# Nanobody mutations at the surface of ribosomal protein bS16

A tyrosine on a helix of bS16, a protein of the bacterial small ribosomal subunit, lay at the center of the site occupied by a designed nanobody. Nothing was tested experimentally, and all structures and binding effects were model predictions.

Target sequence: MVVLRMKRMGRIRRPFYRISAMDKRSPRDGRVIEALGWFDPITTDPEKTINLKAGRIHYWLSVGAQPSETVAALFKKNGIDPKPGPHHAELVDSDKPVSMESAAE

Starting binder sequence: QVQLVESGGGLVQAGASLRLSCAASGSLLSSKYAHVGWYRQAPGKQRELVAAILLKYGIPNYADSVKGRFTISRDRAKNMVYLQMNSLKPEDTAVYYCNFAFYSSDRLIGSWGQGTQVTVSS

Co-folded model of the target and the binder:
Amino acid sequence: MVVLRMKRMGRIRRPFYRISAMDKRSPRDGRVIEALGWFDPITTDPEKTINLKAGRIHYWLSVGAQPSETVAALFKKNGIDPKPGPHHAELVDSDKPVSMESAAE
Amino acid sequence: QVQLVESGGGLVQAGASLRLSCAASGSLLSSKYAHVGWYRQAPGKQRELVAAILLKYGIPNYADSVKGRFTISRDRAKNMVYLQMNSLKPEDTAVYYCNFAFYSSDRLIGSWGQGTQVTVSS
């Protein structure tokens, strides 16, 4: 099962988190399928608190990836429905810049 | 382009098994992002995810309603994806669709099959 996990970065004295798509059966240090963003709960700069690749997250949710409870809460707080399902397919373009290319016609 | 054809549907009694097949024409991408999925739609209801498989690593995802009863698998040599459906219930009655999805380089590429009817009588 593909899961969406949060990993605490260990070499920083302050908590800092990366969000990744991974195989549920992988060890915590196992293969990352795709990096999906990061969360810095300590920063004083509100523009540097969180970065989520929402289009990529919507894609993974559209194909049934399961967010962990912590990641689901973070998604909900940041305007992303954490419930997996096909409704996310309409939202995959929500964070990309204006582009002349789109999904296959 | 990937074209998809579903087969294996039919009328069965509750508790029976069916195997759905999704035949792909063209090249299936072996990207770490490419998926083939099974979706279903019952009359008067919205289409829902049943199962999807990440093509490169063979990692399956399942809806909670089918976990332990359904198994998605792939045969890369034959360009086939299968859905083994065991312990079928009347609630599983729907049109089942195969879908290919690939999102890379800010492009969502997708194809849908025409659907195959599965009917489970009590």
């Amino acid at each position: 099962m593909v899961v969406l996990r949060m990993k605490r970065m260990g070499r920083i004295r302050r908590p800092f988190y990366r969000i990744s798509a991974m195989d549920k059966r992988s060890p915590r240090d196992g293969r990352v399928i795709e990096a999906l963003g990061w969360f810095d709960p300590i920063t004083t700069d509100p523009e540097k608190t969180i970065n989520l690749k929402a289009g990529r997250i919507h894609y993974w949710l559209s194909v049934g990836a399961q967010p962990s409870e912590t990641v689901a809460a973070l998604f909900k707080k940041n305007g992303i429905d954490p419930k997996p399902g096909p409704h996310h397919a309409e939202l995959v373009d929500s964070d990309k810049p204006v582009s002349m290319e789109s999904a296959a016609e | 382009q990937v074209q998809l054809v579903e087969s294996g549907g039919g009328l069965v009694q509750a508790g029976a098994s069916l195997r759905l097949s999704c035949a792909a024409s063209g090249s299936l991408l072996s990207s770490k992002y490419a998926h083939v999925g099974w979706y279903r739609q019952a009359p008067g209801k919205q289409r829902e995810l049943v199962a999807a498989i990440l093509l490169k690593y063979g990692i399956p995802n399942y809806a909670d309603s089918v976990k332990g009863r359904f198994t998605i698998s792939r045969d890369r040599a034959k360009n086939m994806v299968y859905l083994q459906m065991n312990s079928l219930k009347p609630e599983d009655t729907a049109v089942y669709y195969c879908n290919f999805a690939f999102y890379s380089s800010d492009r969502l590429i997708g194809s849908w099959g025409q659907g195959t009817q599965v009917t489970v009588s009590s």

That tyrosine, target Tyr59, was met by binder loops CDR1 and CDR3, while CDR2 reached toward the target's N-terminus. Numbering is sequential along each chain, with no antibody scheme applied. All mutations were in the binder, and each variant was compared with its parent, the best design up to that point.

(1) Variant 1 carried K32D, Y33N, N61M and L108F. Lys32 had hydrogen-bonded to the backbone of target Ile33, and Asn61 to that of target Val2 and Val63. Tyr33 had contacted target Glu34 and Tyr59, and Leu108 target Tyr59 and Val92. Predicted association was disfavored relative to the parent. No reliable pose emerged, leaving the cause unresolved.

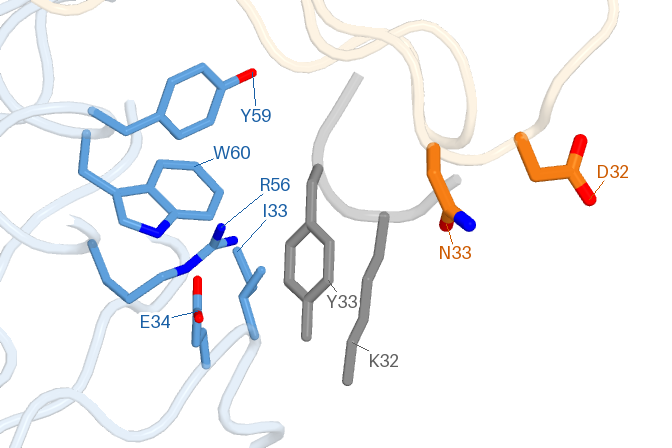
Y33N and K32D overlaid on the parent's pose near target Ile33, Glu34 and Tyr59, with old side chains gray, new ones orange and target residues blue. Here and below, any dashes link polar atoms that lie close in one sampled model; the text follows the consensus of the predictions, so the two can differ.

(2) Variant 2 combined A52L, Y103F and I109T. Ala52 had rested on target Val63, and Ile109 had no stable contact. Tyr103 had lain against target Gly55, Arg56, Tyr59 and Val92, hydrogen-bonding to the Val92 backbone. In the modelled complex, the variant bound less favorably than the parent. Its placement was uncertain, but loss of the tyrosine hydroxyl may have contributed.

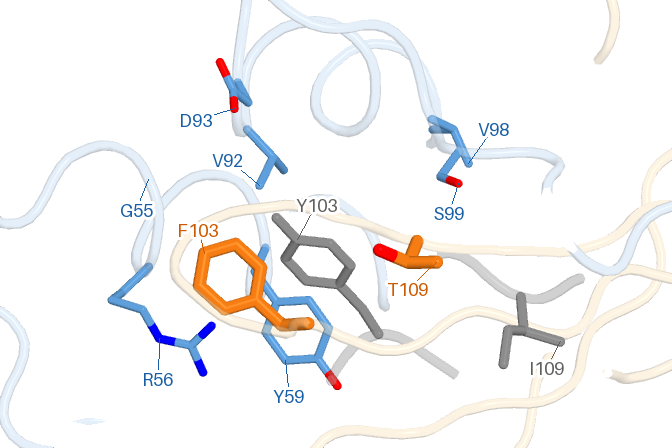
Y103F and I109T with target Gly55, Arg56, Tyr59 and Val92.

(3) Variant 3 introduced Y57L, N61D and D106N. Tyr57 had leaned on target Arg31, Asn61 had bonded to the target backbone, and Asp106 had grazed target Lys96. Predicted affinity declined from that of the parent. The geometry was unresolved, although aspartate, unlike asparagine, cannot donate a side-chain hydrogen bond to a backbone carbonyl, which may have mattered.

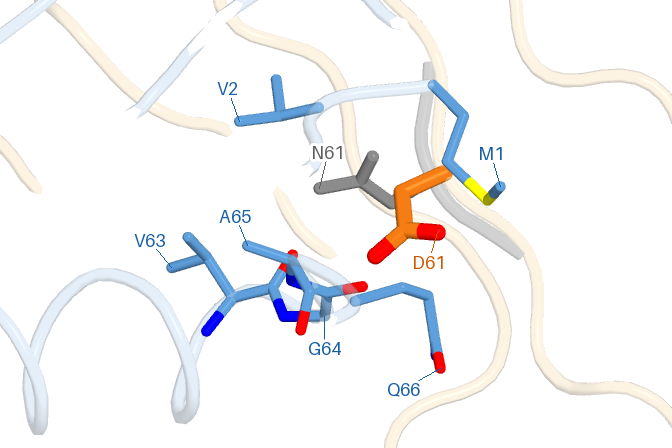
N61D overlaid on the parent's pose near target Val2, Val63 and Gly64.

(4) Variant 4 paired H35N with Y57R. His35 had hydrogen-bonded to target Tyr59 and nestled against it, Trp60 and Val63, while Tyr57 had contacted target Arg31. The pair was predicted to make a poorer binder than the parent. No dependable structure resulted, but the smaller asparagine plausibly covered this aromatic patch less well.

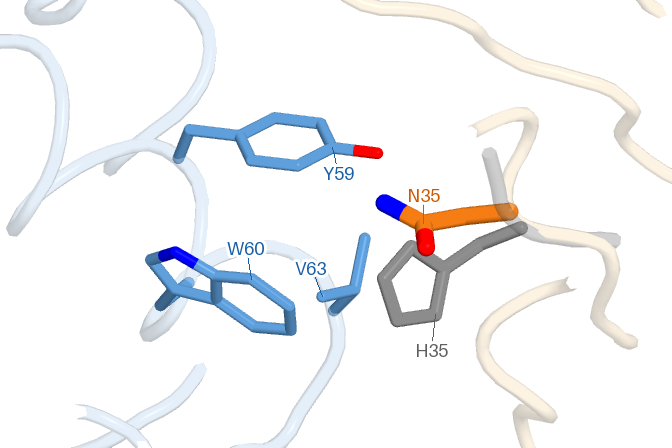
H35N overlaid on the parent's pose near target Tyr59, Trp60 and Val63.

(5) Variant 5 carried N61F, Y103M and I109T. Asn61 and Tyr103 had both hydrogen-bonded to the target backbone, whereas Ile109 lacked a steady partner. Computed association was weaker than for the parent. The binder could not be placed reliably. Neither phenylalanine nor methionine offers an equivalent hydrogen-bonding group, a possible reason for the decline.

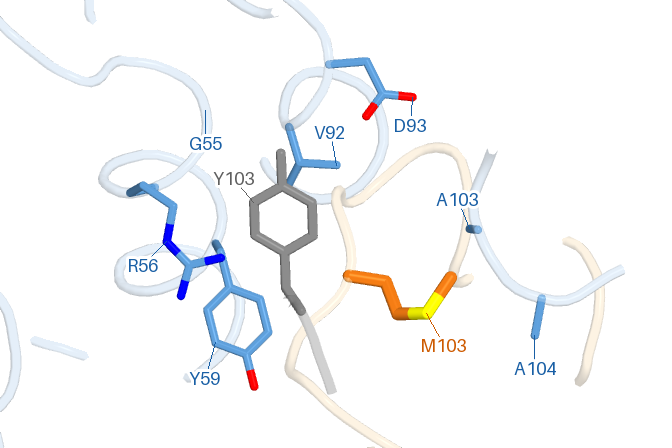
Y103M overlaid on the parent's pose near target Arg56, Tyr59 and Val92.

(6) Variant 6 combined I59L, A101L, S104D and G110S. Binder Ile59 had contacted target Met1, Val2 and Asp23, and the Ala101 backbone had bonded to target Tyr59. Ser104 had grazed target Arg56, and Gly110 had no stable contact. In the model, the variant bound more favorably and became the parent. Leu101 kept the backbone bond and added packing against target Tyr59, while Leu59 retained target Val2 and Asp23. Elsewhere, Leu108 left target Tyr59 and Asn61 lost its bond to target Val63. Leu101's nonpolar contact with the ring may have helped, but no mutation was isolated.

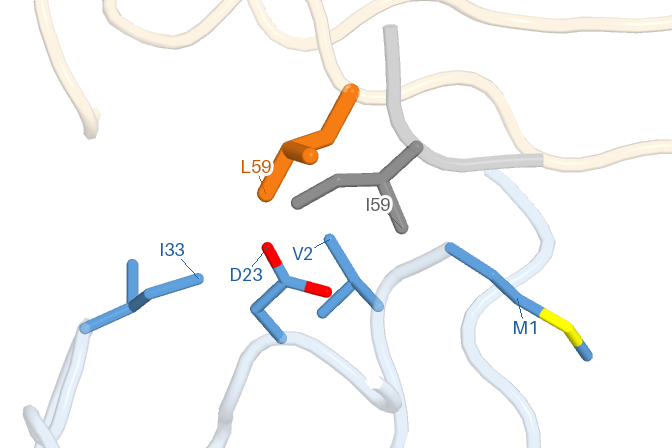
I59L with target Met1, Val2, Asp23 and Ile33.

(7) Variant 7 paired Y57R with F102Y. Tyr57 had lain against target Arg31 and Ile33, and Phe102 had no persistent contact. Predicted affinity improved over the parent, and both mutations were carried forward. Arg57 still contacted target Ile33 but sat near the like charge of target Arg31, and Tyr102 only brushed target Tyr59. Binder Tyr33 replaced Lys32 in bonding to the target Ile33 backbone and gained packing on target Ile33 and Glu34. The mutated residues' own contacts did not explain the gain.

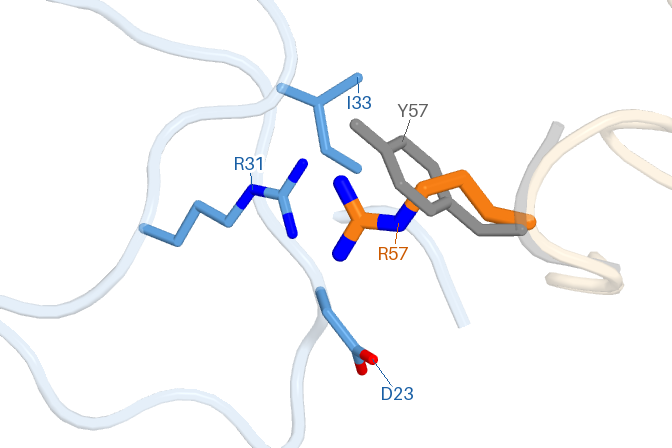
Y57R with target Asp23, Arg31 and Ile33.

(8) Variant 8 introduced L59F, N61G, S105L and L108R. Leu59 had contacted target Val2 and Asp23, and Asn61 had bonded to the backbone of target Val2 and Gly64. Ser105 had grazed target Arg56, and Leu108 had rested on target Ala89 and Val92. The set was predicted to make a far poorer binder. The pose was indeterminate, but removing the Asn61 amide and putting charge at a nonpolar contact were both plausible costs.

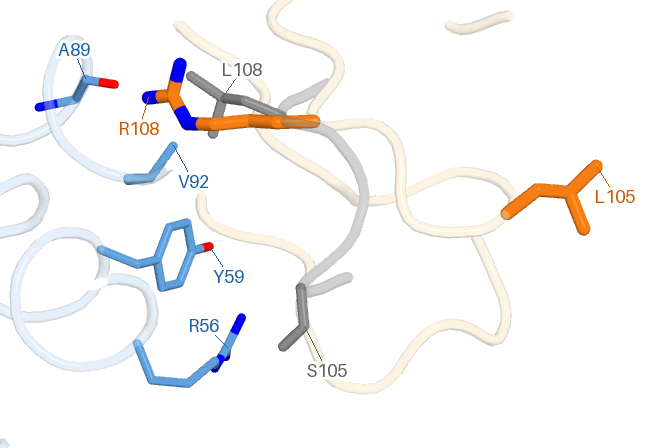
L108R and S105L overlaid on the parent's pose near target Arg56, Ala89 and Val92.

(9) Variant 9 carried Y33R, L101Q and Y103S. Binder Tyr33 had covered target Ile33, Glu34 and Trp60, while Leu101 and Tyr103 had both pressed against target Tyr59. Predicted association was strongly disfavored relative to the parent. No trustworthy pose was obtained. Exchanging aromatic and aliphatic groups for polar ones probably reduced packing along the target helix.

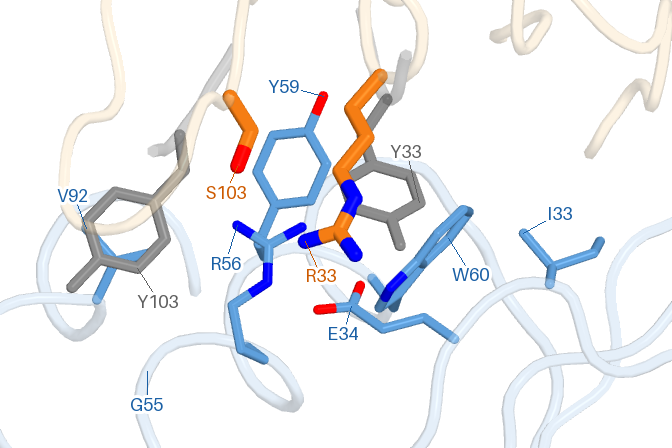
Y33R and Y103S overlaid on the parent's pose near target Glu34, Tyr59 and Trp60.

(10) Variant 10 paired D104N with L108F. Asp104 had lightly touched target Arg56, and Leu108 had contacted target Ala89 and Val92. The modelled variant bound far less favorably than the parent. Its contacts could not be established. Phenylalanine may have fitted poorly, or neutralizing Asp104 may have removed an attraction to the arginine.

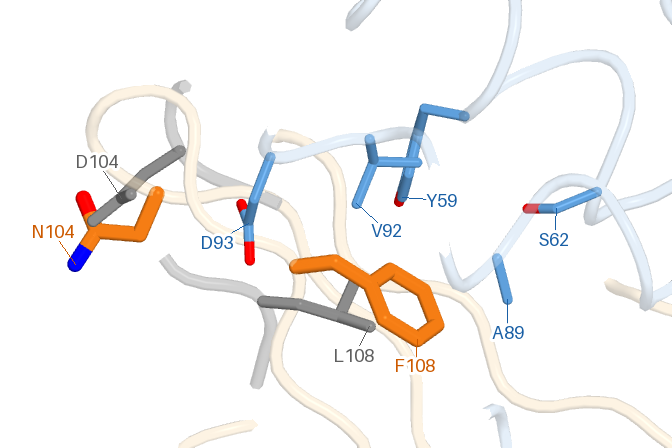
L108F and D104N with target Tyr59, Ala89 and Val92.

(11) Variant 11 combined L54F, K56S and L59V. Leu54 had rested on target Trp60 and Leu59 on target Val2 and Asp23, while Lys56 had no steady partner. Predicted affinity fell sharply from that of the parent. No pose was well supported. Both leucine replacements remained hydrophobic, suggesting that shape might matter as well as polarity.

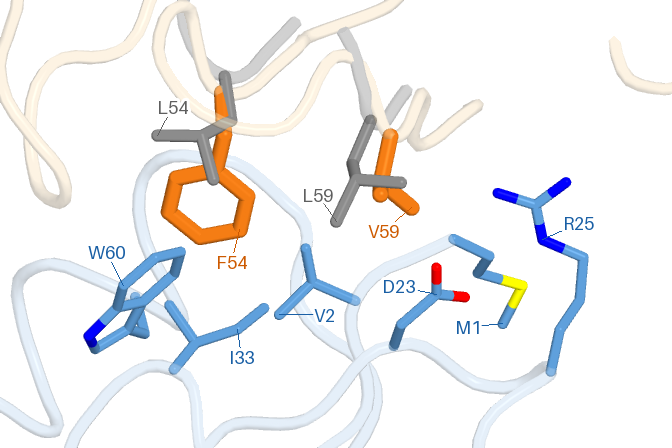
L59V and L54F overlaid on the parent's pose near target Val2, Asp23 and Trp60.

(12) Variant 12 paired A52G with Y102I. Ala52 had contacted target Val63, and Tyr102 had skimmed target Tyr59. The mutations were predicted to leave a much poorer binder. The arrangement was uncertain. Glycine removes a packing methyl and loosens the backbone, while branched isoleucine might have altered CDR3.

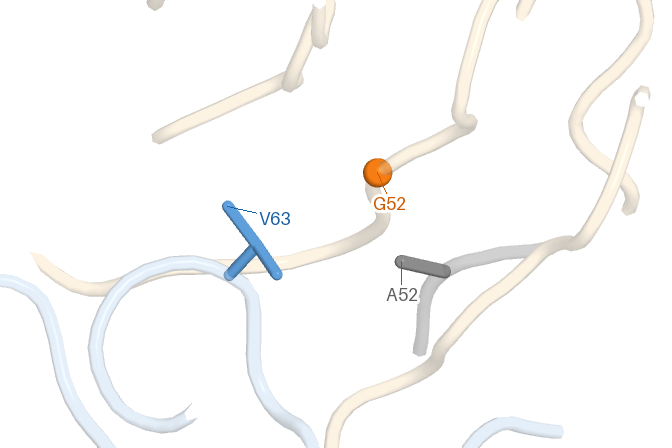
A52G with target Val63.

(13) Variant 13 introduced L28E, Y102L and D106N. Leu28 and Asp106 had no stable contacts, and Tyr102 had only skimmed target Tyr59. Predicted association was favored over the parent, and the variant took its place. Glu28 made no steady contact, Leu102 brushed target Tyr59, and Asn106 lightly touched target Asp93 and Asp95. Binder Tyr33 lost its contacts with target Ile33, and Leu108 left target Ala89. Removing a negative charge near the target aspartates may have helped, although the contacts gave no clear explanation.

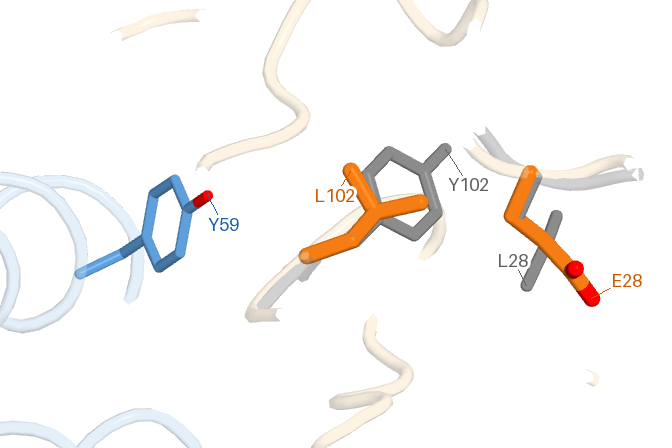
Y102L and L28E with target Tyr59.

(14) Variant 14 carried H35Y, P60L, L102I and D104K. His35 had engaged target Tyr59, Trp60 and Val63. The others had been marginal, with Pro60 near target Met1 and Val2, Leu102 near target Tyr59, and Asp104 near target Arg56. In the model, the variant bound much less favorably than the parent. Without a reliable pose, crowding by the larger Tyr35 and repulsion between Lys104 and the arginine remained conjectures.

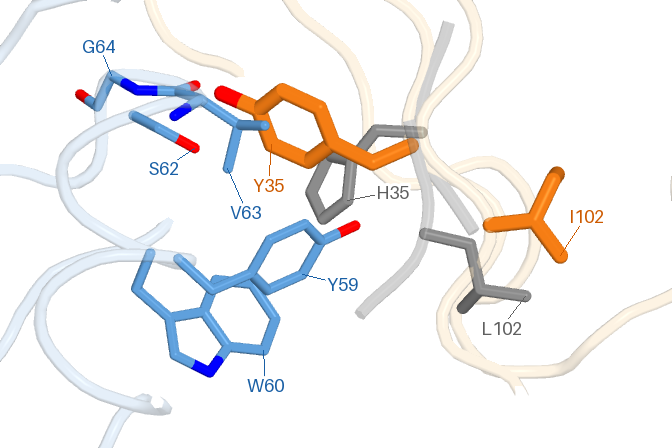
H35Y and L102I overlaid on the parent's pose near target Tyr59, Trp60 and Val63.

(15) Variant 15 combined H35V, Y103M and N106K. His35 and Tyr103 had both packed against target Tyr59 and hydrogen-bonded to the target, while Asn106 had grazed target Asp93 and Asp95. Computed affinity declined steeply from that of the parent. The complex was poorly defined, but losing both rings and their polar groups was a likely cause.

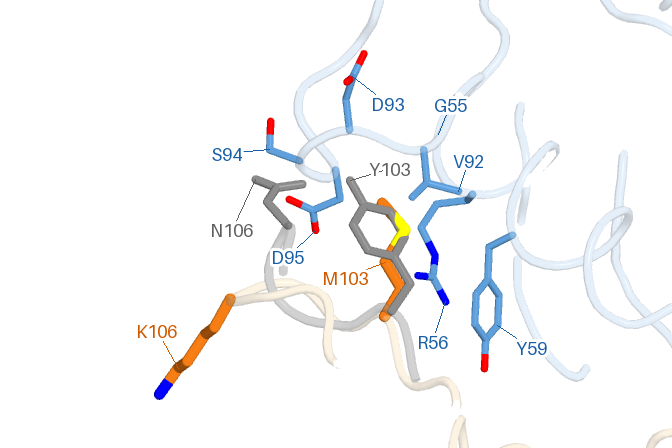
Y103M and N106K with target Tyr59, Val92, Asp93 and Asp95.

(16) Variant 16 introduced R57Y, L59I and L101Y. Arg57 had brushed target Ile33, Leu59 had contacted target Val2 and Asp23, and Leu101 had lain on target Tyr59. The set was predicted to make a far poorer binder. Tyr57 and Ile59 regained target Arg31 and Met1, respectively, and Tyr101 kept target Tyr59 while adding Val63 and Ala89. Asn61 switched a backbone partner from target Gly64 to Val63 and stopped packing on target Val2. The added contacts did not explain the loss, though the bulkier Tyr101 may have shifted the interface.

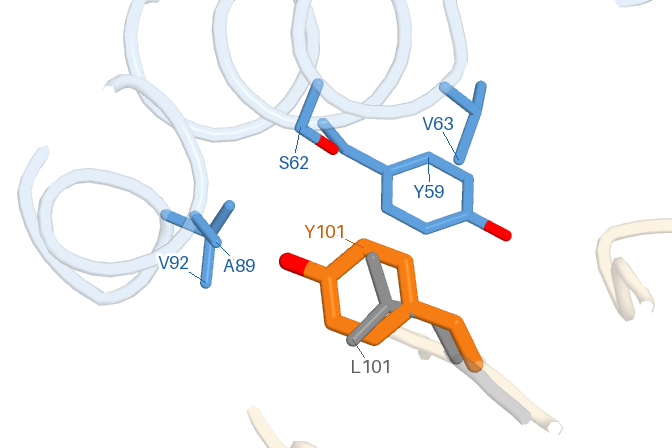
L101Y with target Tyr59, Val63 and Ala89.

(17) Variant 17 paired L102I with Y103V. Leu102 had only grazed target Tyr59, whereas Tyr103 had spanned target Gly55, Arg56, Tyr59 and Val92. Predicted association was heavily disfavored relative to the parent. No firm pose emerged. Valine was probably too short to bridge these residues, although Ile102 also appeared in variants 12 and 14 and may have shared responsibility.

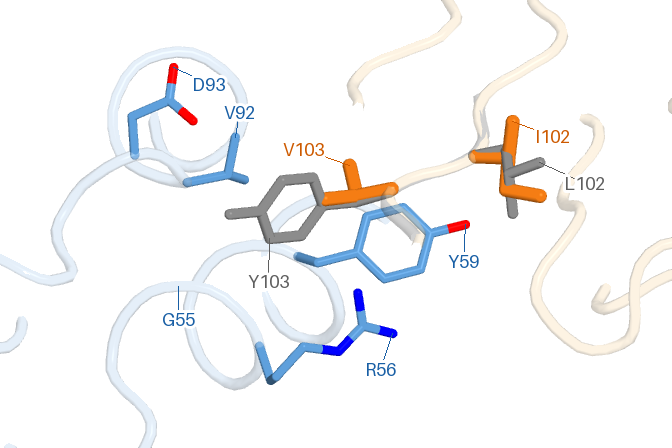
Y103V and L102I overlaid on the parent's pose near target Arg56, Tyr59 and Val92.

(18) Variant 18 carried L59I, L101K, D104S and N106D. Leu59 had contacted target Val2 and Asp23, and Leu101 target Tyr59. Asp104 had brushed target Arg56, and Asn106 target Asp93 and Asp95. The modelled variant bound less favorably than the parent. Ile59 added target Met1 and Ile33, and Lys101 kept the backbone bond while lying against target Tyr59 and Val63. Ser104 and Asp106 remained marginal. Charge on a nonpolar patch, or repulsion between Asp106 and target Asp93, may have outweighed the extra packing.

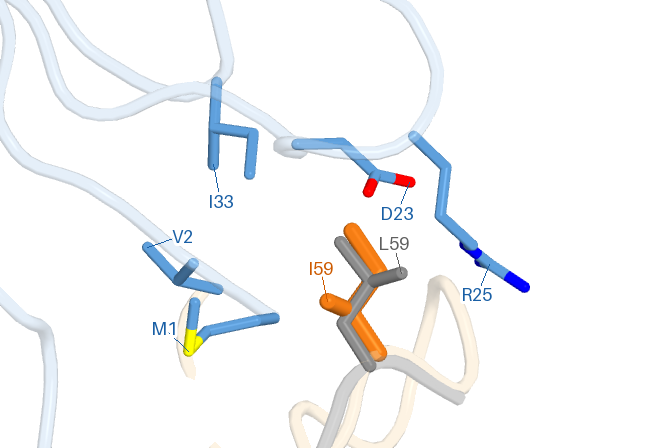
L59I with target Met1, Val2, Asp23 and Ile33.

The best design was variant 13, which differed from the start by L28E, Y57R, I59L, A101L, F102L, S104D, D106N and G110S. It was predicted to bind far better than the starting nanobody, with moderate confidence in the modelled interface.

Final binder sequence: QVQLVESGGGLVQAGASLRLSCAASGSELSSKYAHVGWYRQAPGKQRELVAAILLKRGLPNYADSVKGRFTISRDRAKNMVYLQMNSLKPEDTAVYYCNFLLYDSNRLISSWGQGTQVTVSS

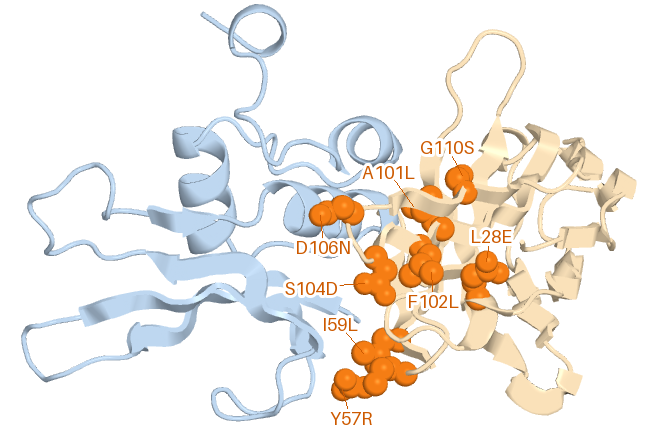
The final complex, with the target pale blue, the binder pale orange and side chains that differ from the start as orange spheres.

The predictions favored a binder that surrounded target Tyr59 with rings and medium-sized aliphatic side chains. Binder His35 supplied a compact hydrogen-bonding ring, Leu101 nonpolar cover, and Tyr103 a long aromatic bridge with a hydrogen bond to the target Val92 backbone. Binder Tyr33 and Leu54 covered target Trp60, the small Ala52 fitted against target Val63, and Leu108 met target Val92. Near the target's N-terminus, the favored arrangement had Leu59 for packing and the Asn61 amide for bonds to the target backbone. At the periphery, the best design placed acidic Asp104 near target Arg56 and neutral Asn106 near the target aspartates.

The predictions disfavored every variant that replaced binder Tyr33, His35, Ala52, Leu54, Asn61, Tyr103 or Leu108, as well as those with glutamine, lysine or tyrosine at position 101 or isoleucine at 102. Because mutations always came in groups, these preferences were inferences. Predicted gains came from variants that preserved the core and adjusted its surroundings, and additional contacts alone were not enough.